A lysine on an exposed helix, not far from a patch of leucine, valine and phenylalanine side chains, marks the binding site on the target, the replicative DNA helicase of Pseudomonas. The binder is a helical miniprotein of 66 residues. All structures and binding effects described here, however plausible, are computed predictions and have not been measured.

Target sequence: MSLLDLAPPHSVEAEQGVIGGLMLDNSAWDLIADMLSAEDFFRRDHRLIYQAIEKLVVRSSPIDVVTVFECLDDPDEVGGVGYLAELAKNTPSVANISTYASIVRERSHLRRLVMLGQGRKKMFHRRTQRGA

Starting binder sequence: SREEARRRYRRERAILAEYAEKKVENEARTDPEFAGMSREEKAAYRRRQVERIVSRLMARYLRELQ

Co-folded model of the target and the binder:
Amino acid sequence: MSLLDLAPPHSVEAEQGVIGGLMLDNSAWDLIADMLSAEDFFRRDHRLIYQAIEKLVVRSSPIDVVTVFECLDDPDEVGGVGYLAELAKNTPSVANISTYASIVRERSHLRRLVMLGQGRKKMFHRRTQRGA
Amino acid sequence: SREEARRRYRRERAILAEYAEKKVENEARTDPEFAGMSREEKAAYRRRQVERIVSRLMARYLRELQ
């Protein structure tokens, strides 16, 4: 069994806690913005939601379930307003958002290490233009 | 159909109402004015804030569906 057959490191609960917490308490952005980028999220739907949140912050708009819904190009790709509200409703505590963000960042870092350990030219095709 | 749209509306409103209740709880947690209220005052304050949030969210959501 190769590393390609294993699920990459991730935590769905931690990802949900970050984006759900941001829709409950906008001041939480200041706690976690330096820790994460959209690429740190394993699930594509969560990356899209985080990108919408980033856009709202740049515009100085409030972050809530409906403003995020309005920001998405195709809300059905993320389960519509229903999933967005479910994320926020089911968030256990906004007080723990920094812990959730640390987990998301750690799993993202581990995924990068796994990709480097695979050691082949095919990884060059996924090189991003993010810089830094 | 109209019947499907009404069922969807009721479901989404219920979901947004649960979200609004959670959002009010978060806001109240750090509000010193709320902390000083009596039990009856806290209940009335929470009802007012939940209603305010639900009304605003539904108005925006309905505009987006247009």

On the binder's first helix, Glu18 forms a salt bridge with that target lysine, Lys89, while Tyr19, Lys22 and Lys23 gather around target Leu24. The binder's third helix lies against target Val66, Phe69, Glu70 and Val81. Each variant is made from and compared with the parent, meaning the best design up to that point.

## Variant 1: K22L

The first-helix substitution K22L is predicted to be harmful. Binder Lys22 rests against target Leu24 and hydrogen-bonds to the backbone of target Thr91. Leucine, whose side chain cannot donate a hydrogen bond, gives up both contacts and touches target Lys89 instead. A new salt bridge between binder Arg56 and target Asp64 apparently does not compensate.

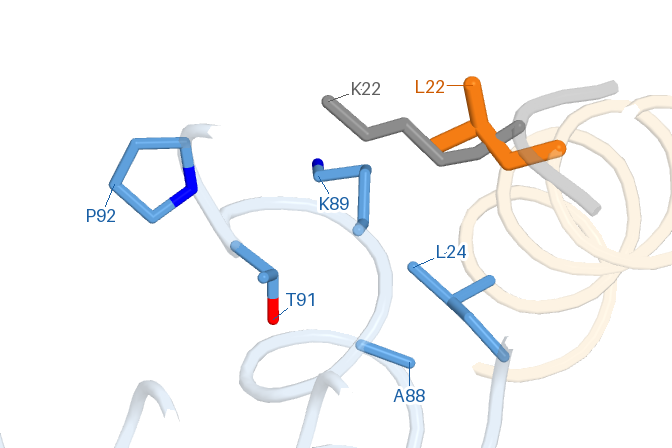
K22L beside target Leu24, Lys89 and Thr91, with the old side chain in gray, the new one in orange and target residues in blue. Only one of the repeated predictions is pictured each time, with dashes for its possible hydrogen bonds; only those that persist from model to model count as bonds in the text.

## Variant 2: E12W, R60T, Y61S

Together, E12W, R60T and Y61S are predicted to be very harmful, and the binder cannot be placed reliably. In the parent, Tyr61 of the third helix contacts target Val66, Phe69 and Val81, whereas binder Glu12 and Arg60 only graze the surface. Removing an aromatic ring from this hydrophobic patch is a plausible cause, although no substitution is tested alone.

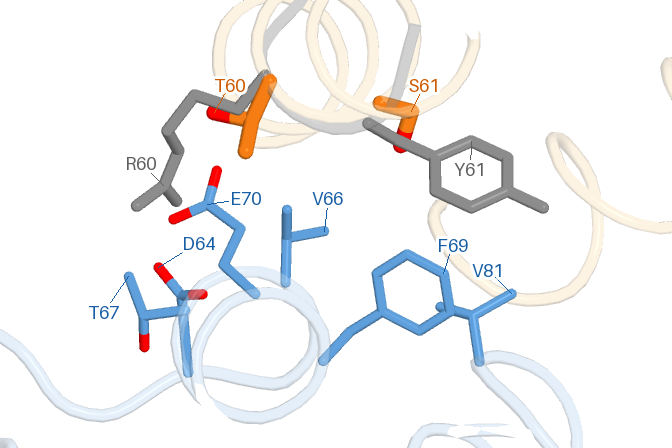
R60T and Y61S laid onto the parent's pose, near target Val66, Phe69, Glu70 and Val81.

## Variant 3: K22I

K22I is predicted to be strongly harmful. No dependable complex emerges, so the contacts of isoleucine are unknown. Like leucine, it lacks the amine with which binder Lys22 can bond to the backbone of target Thr91, and its branching close to the main chain may also suit the helix less well.

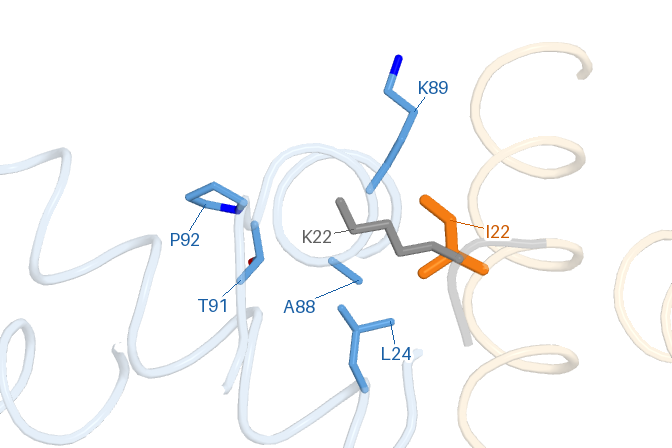
K22I with target Leu24, Ala88, Lys89, Thr91 and Pro92.

## Variant 4: L16Q, L57A

The pair L16Q and L57A is predicted to be very harmful, leaving the binding mode uncertain. The parent's Leu16 and Leu57 converge on target Val66 from the first and third helices. Making one polar and shortening the other probably strips hydrophobic cover from this valine, though their separate effects are unknown.

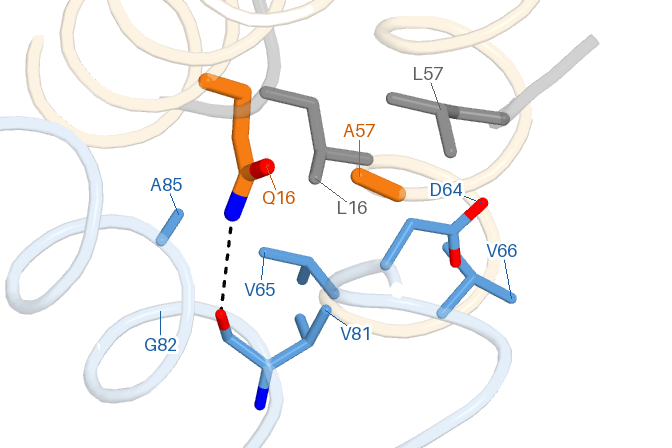
L16Q and L57A near target Val65, Val66, Val81 and Ala85.

## Variant 5: I15R, K22I, K23Y

Combining I15R, K22I and K23Y on the first helix is predicted to be severely harmful, with no trustworthy placement of the binder. In the parent, Ile15 touches target Gly82, and Lys23 hydrogen-bonds to the backbone of target Met23 and Leu24. Tyrosine is unlikely to reproduce those bonds, but K22I alone already gives a large loss, so little can be inferred about its companions.

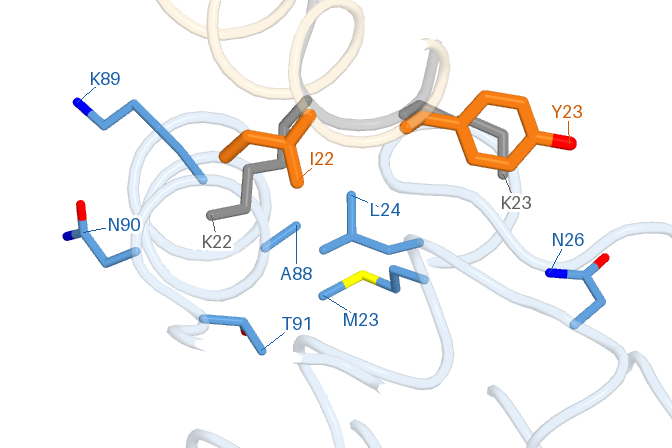
K23Y and K22I superimposed on the parent's pose, with target Met23, Leu24, Lys89 and Thr91.

## Variant 6: N26F

N26F is predicted to be harmless but brings no clear gain, and it is not kept. Binder Asn26, on the first helix, only brushes target Leu24 and Val94, whereas phenylalanine settles against target Leu24 and Asp25. Changes elsewhere may offset one another: binder Ile15 reaches target Lys89, for example, while binder Tyr61 loses target Phe69.

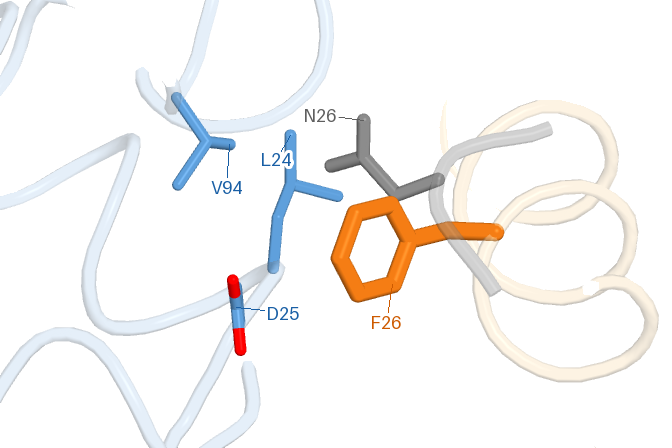
N26F next to target Leu24, Asp25 and Val94.

## Variant 7: Y19H, K23I

Y19H with K23I is predicted to be harmful, and the bound arrangement is uncertain. Binder Tyr19 ordinarily sits among target Leu24, Asp64, Val65 and Ala88 and, like binder Lys23, hydrogen-bonds to the backbone of target Met23. Histidine would fill less of this space, and isoleucine cannot make the lysine's bonds, so either could contribute.

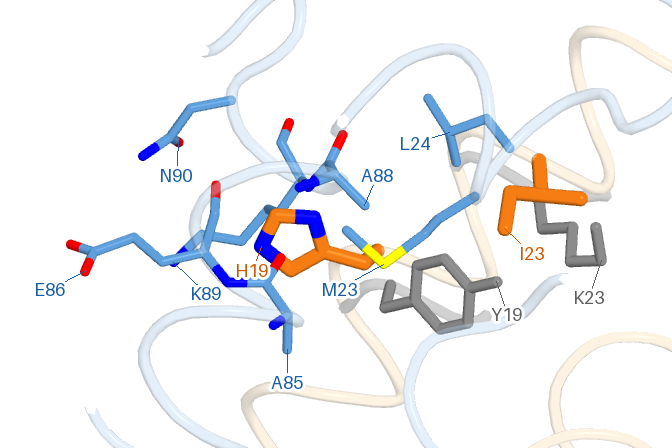
Y19H and K23I laid onto the parent's pose, near target Met23, Leu24, Ala85 and Ala88.

## Variant 8: N26I, R56I

The combination of N26I and R56I is predicted to be helpful, and this variant becomes the parent. Binder Ile26 lies against target Leu24 and Asp25. On the third helix, Ile56 reaches target Val66, where arginine had no lasting contact. Binder Ile15 also gains target Glu86 and Lys89, although binder Tyr61 leaves target Phe69 and Val81. Added nonpolar contact probably explains the benefit, but neither isoleucine can be credited alone.

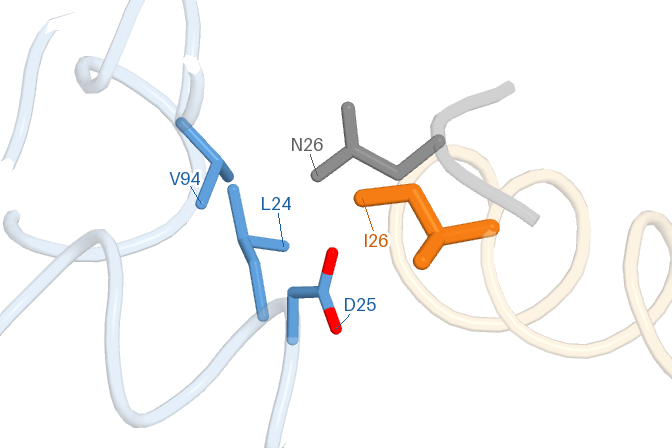
N26I beside target Leu24, Asp25 and Val94.

## Variant 9: K22L

In the new parent, K22L is predicted to be very harmful, and no reliable complex results. Here binder Lys22 lies along target Leu24 and Lys89 and hydrogen-bonds to the backbone of target Lys89 and Thr91. The repeated losses with aliphatic replacements suggest that this position needs lysine's reach and terminal amine as well as its hydrocarbon stem.

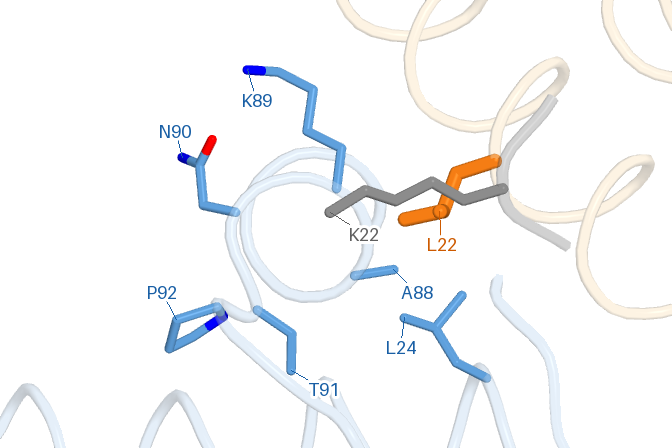
K22L among target Leu24, Lys89, Asn90 and Thr91.

## Variant 10: E18D, Y19F, L57K

E18D, Y19F and L57K are jointly predicted to be strongly harmful, with the binder's position unresolved. Aspartate shortens the reach toward target Lys89, and phenylalanine lacks the hydroxyl with which binder Tyr19 can bond to the backbone of target Val65. Lysine brings a charge to where binder Leu57 meets target Val65, Val66 and Val81. Any of these could account for the loss.

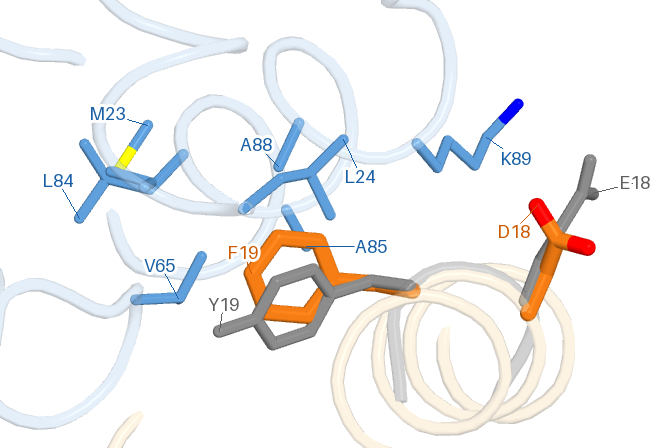
Y19F and E18D overlaid on the parent's pose, with target Leu24, Val65, Ala88 and Lys89.

## Variant 11: E18R

On its own, E18R is predicted to be very harmful. Arginine still touches target Lys89, but the salt bridge made by binder Glu18 is gone and positive charges now sit side by side. The charge reversal probably outweighs the contacts regained between binder Tyr19 and target Met23 and between binder Tyr61 and target Val81.

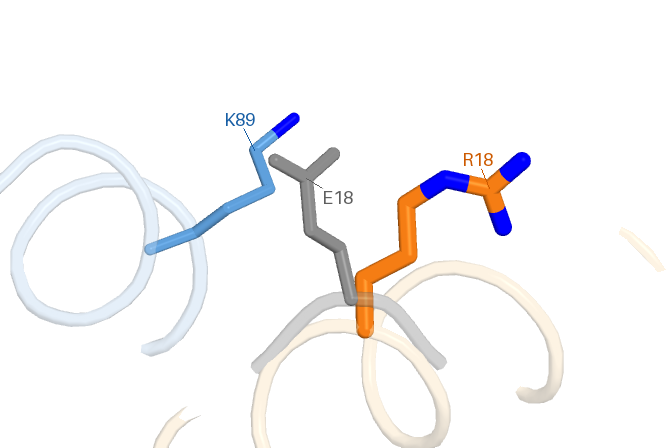
E18R beside target Lys89.

## Variant 12: L16F

L16F is predicted to be helpful and is carried forward. In the parent, Leu16 of the first helix only skims target Val81 and Ala85. The larger phenylalanine rests against both and against target Gly82, suggesting that its ring fills a gap over these small residues. The gain comes even though binder Tyr19 loses target Ala85 and binder Leu57 loses target Val81.

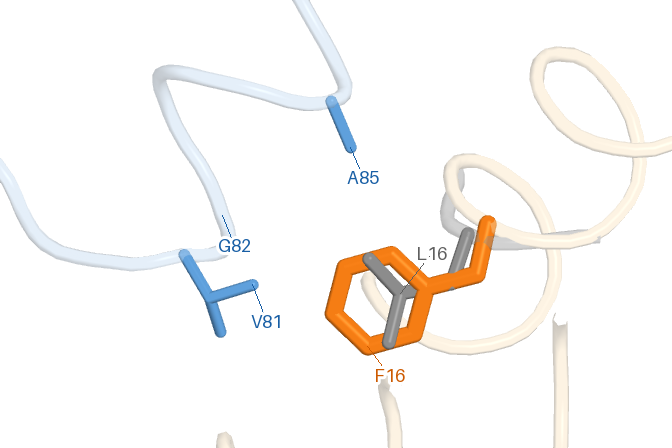
L16F with target Val81, Gly82 and Ala85.

## Variant 13: E64D

Near the end of the third helix, E64D is predicted to be harmful. Binder Glu64 contacts target Phe69, Gly80 and Val81 and hydrogen-bonds to the backbone of that valine. Aspartate keeps only the Phe69 contact while remaining near the like charge of target Asp76, and binder Arg60 loses target Val81. The shorter chain seems unable to span the distance to the backbone.

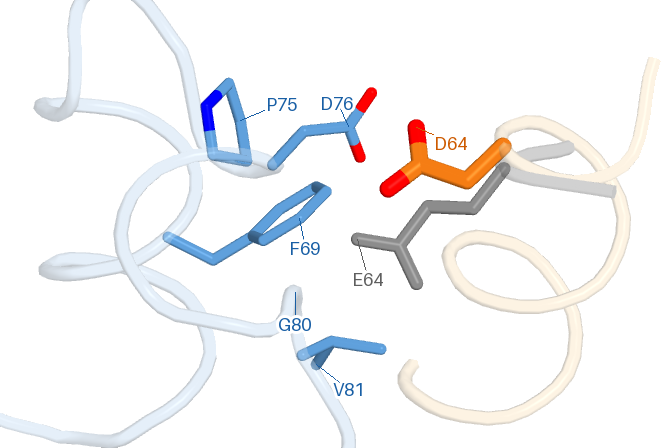
E64D near target Phe69, Asp76, Gly80 and Val81.

## Variant 14: R46K

R46K is predicted to be harmless, with essentially no change, and the parent is retained. Neither arginine nor lysine at this third-helix position makes a persistent contact with the target, and the positive charge is preserved, which fits a neutral result.

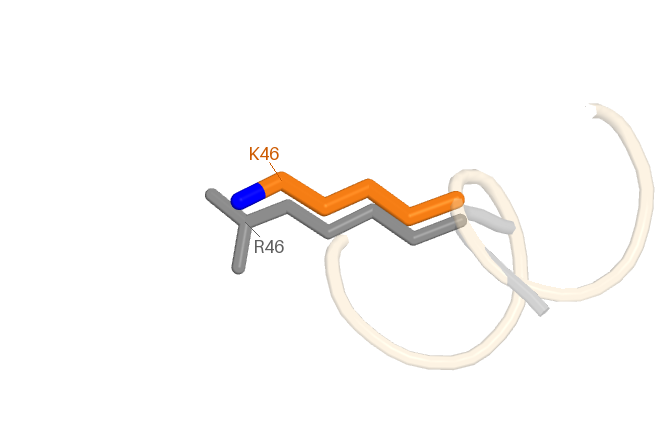
R46K, with no target residue near enough to be drawn.

## Variant 15: E12D, K23A

Pairing E12D with K23A is predicted to be severely harmful. The binder adopts a different pose, with its Asp12 against target Leu110 and the similarly charged Glu106, and its Ala23 against target Phe124. In the parent, Lys23 bonds to the backbone of target Met23, Leu24 and Ile63, while binder Glu12 scarcely reaches target Gly82. Loss of the lysine is therefore the likelier cause, though it is not isolated.

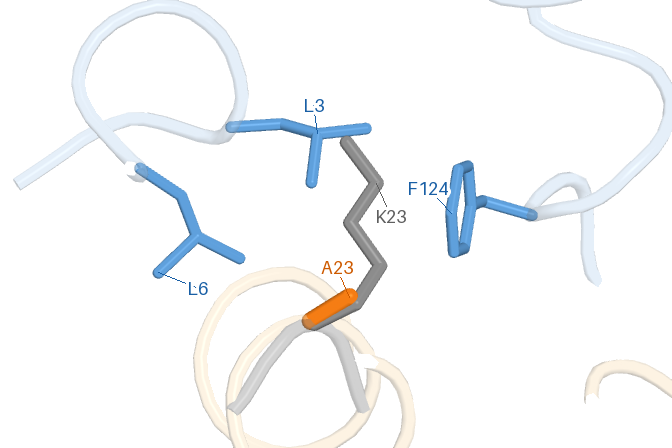
K23A with the parent laid onto the new pose, near target Leu3, Leu6 and Phe124.

## Variant 16: I15E, E18Y, E64Q

The set I15E, E18Y and E64Q is predicted to be very harmful. Binder Tyr18 touches target Lys89 without a salt bridge, which passes to binder Glu15, and position 15 loses its contacts with target Ala85 and Glu86. Binder Gln64 keeps the bond to the backbone of target Val81 and adds a hydrogen bond to target Asp76. These exchanges look fairly balanced, so the contacts do not explain the size of the loss.

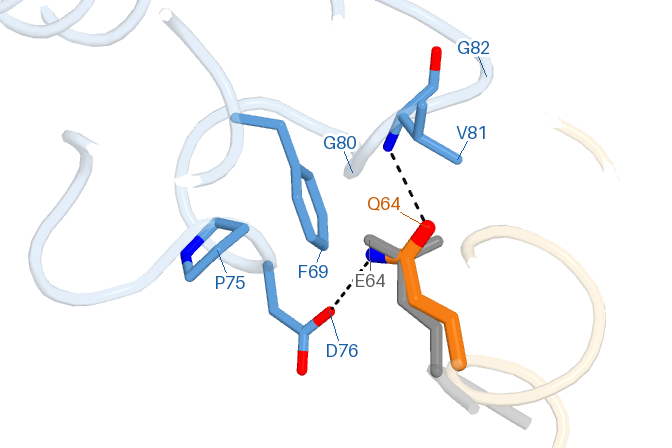
E64Q among target Phe69, Asp76, Gly80 and Val81.

## Variant 17: I26N, E64K

I26N together with E64K is predicted to be strongly harmful. Binder Asn26 trades nonpolar contact with target Leu24 and Asp25 for a hydrogen bond to the backbone of that leucine. Binder Lys64 retains target Phe69 but loses Gly80 and Val81, including the backbone bond. Binder Ile15 and Phe16 also lose contacts, suggesting a wider shift that cannot be assigned to either substitution.

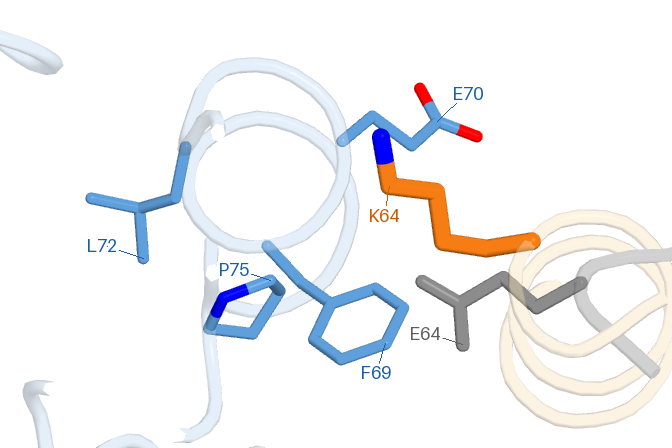
E64K with the parent superimposed on the new pose, beside target Phe69, Glu70, Leu72 and Pro75.

## Variant 18: Y9A, R29A, R60F

Together, Y9A, R29A and R60F are predicted to be helpful, and all are carried forward. Binder Arg60 touches target Phe69 and Val81 and forms a salt bridge with target Glu70. Phenylalanine gives up the charge pair but lies against target Val66, Phe69, Glu70 and Val81, and binder Leu57 regains target Val81. Binder positions 9 and 29 have no stable target contact before or after. The ring's fit to this largely hydrophobic patch is thus the likeliest explanation, although the alanines could act indirectly.

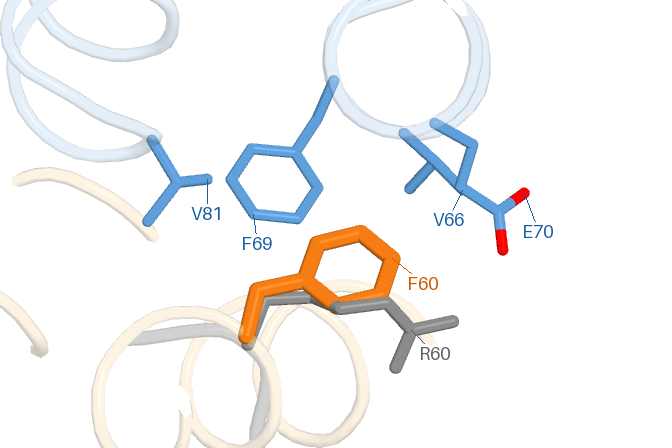
R60F with target Val66, Phe69, Glu70 and Val81.

## Variant 19: E18D, Y19R, E64R

The combination of E18D, Y19R and E64R is predicted to be very harmful, and no convincing complex is obtained. It shortens the acidic partner of target Lys89 and puts a charge where binder Tyr19 meets target Leu24, Val65 and Ala88. It also removes the glutamate that bonds to the backbone of target Val81. Each change may contribute.

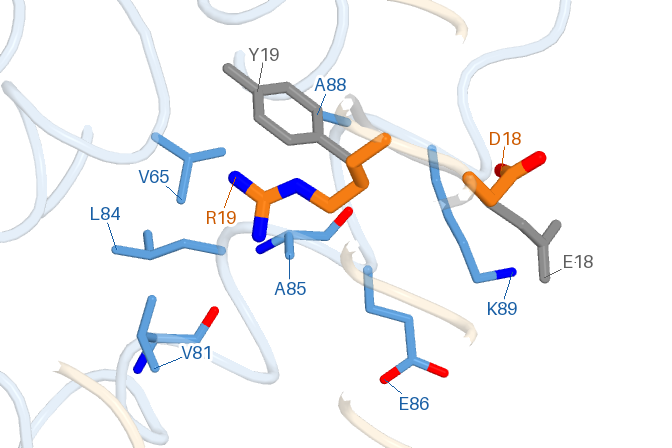
Y19R and E18D laid onto the parent's pose, near target Val65, Ala85, Ala88 and Lys89.

## The resulting design

Variant 18 is the best design overall. It carries Y9A, L16F, N26I, R29A, R56I and R60F, is predicted to be far better than the starting binder, and has a confidently modelled interface.

Final binder sequence: SREEARRRARRERAIFAEYAEKKVEIEAATDPEFAGMSREEKAAYRRRQVERIVSILMAFYLRELQ

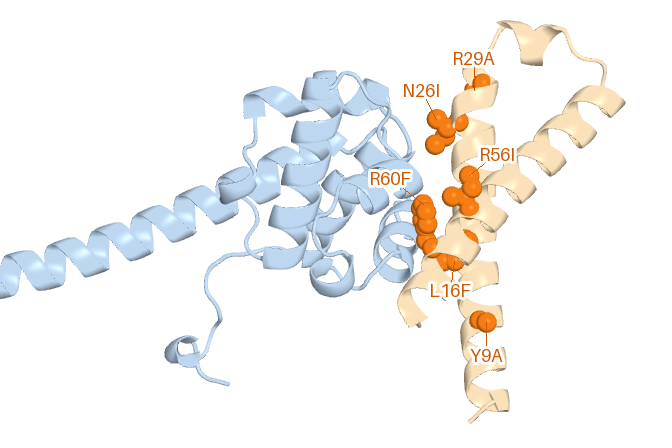
The whole final complex, with the target in pale blue, the binder in pale orange and side chains that differ from the start as orange spheres.

The predictions favor a binder that keeps its polar anchors and extends hydrophobic contact around them. On the first helix, they favor glutamate at 18 opposite target Lys89, and lysine at 22 to reach the backbone of target Lys89 and Thr91. Binder Tyr19, among target Leu24, Val65 and Ala88, and binder Lys23, bonded to the target backbone around Leu24, also appear worth keeping, although they are changed only in combinations. On the third helix, glutamate at 64 has the length to reach the backbone of target Val81.

Around these anchors, the favored side chains are nonpolar: phenylalanine at 16 over target Val81 and Ala85, isoleucine at 15 by target Ala85, and isoleucine at 26 by target Leu24. Binder Ile56, Leu57 and Phe60 together cover target Val65, Val66, Phe69 and Val81. Of these, only Phe16 shows its benefit in isolation. The predictions argue against a positive charge at binder position 18, an aliphatic residue at 22 and a shorter acid at 64, and, less certainly, against small or polar replacements for the residues that cover the target's valines.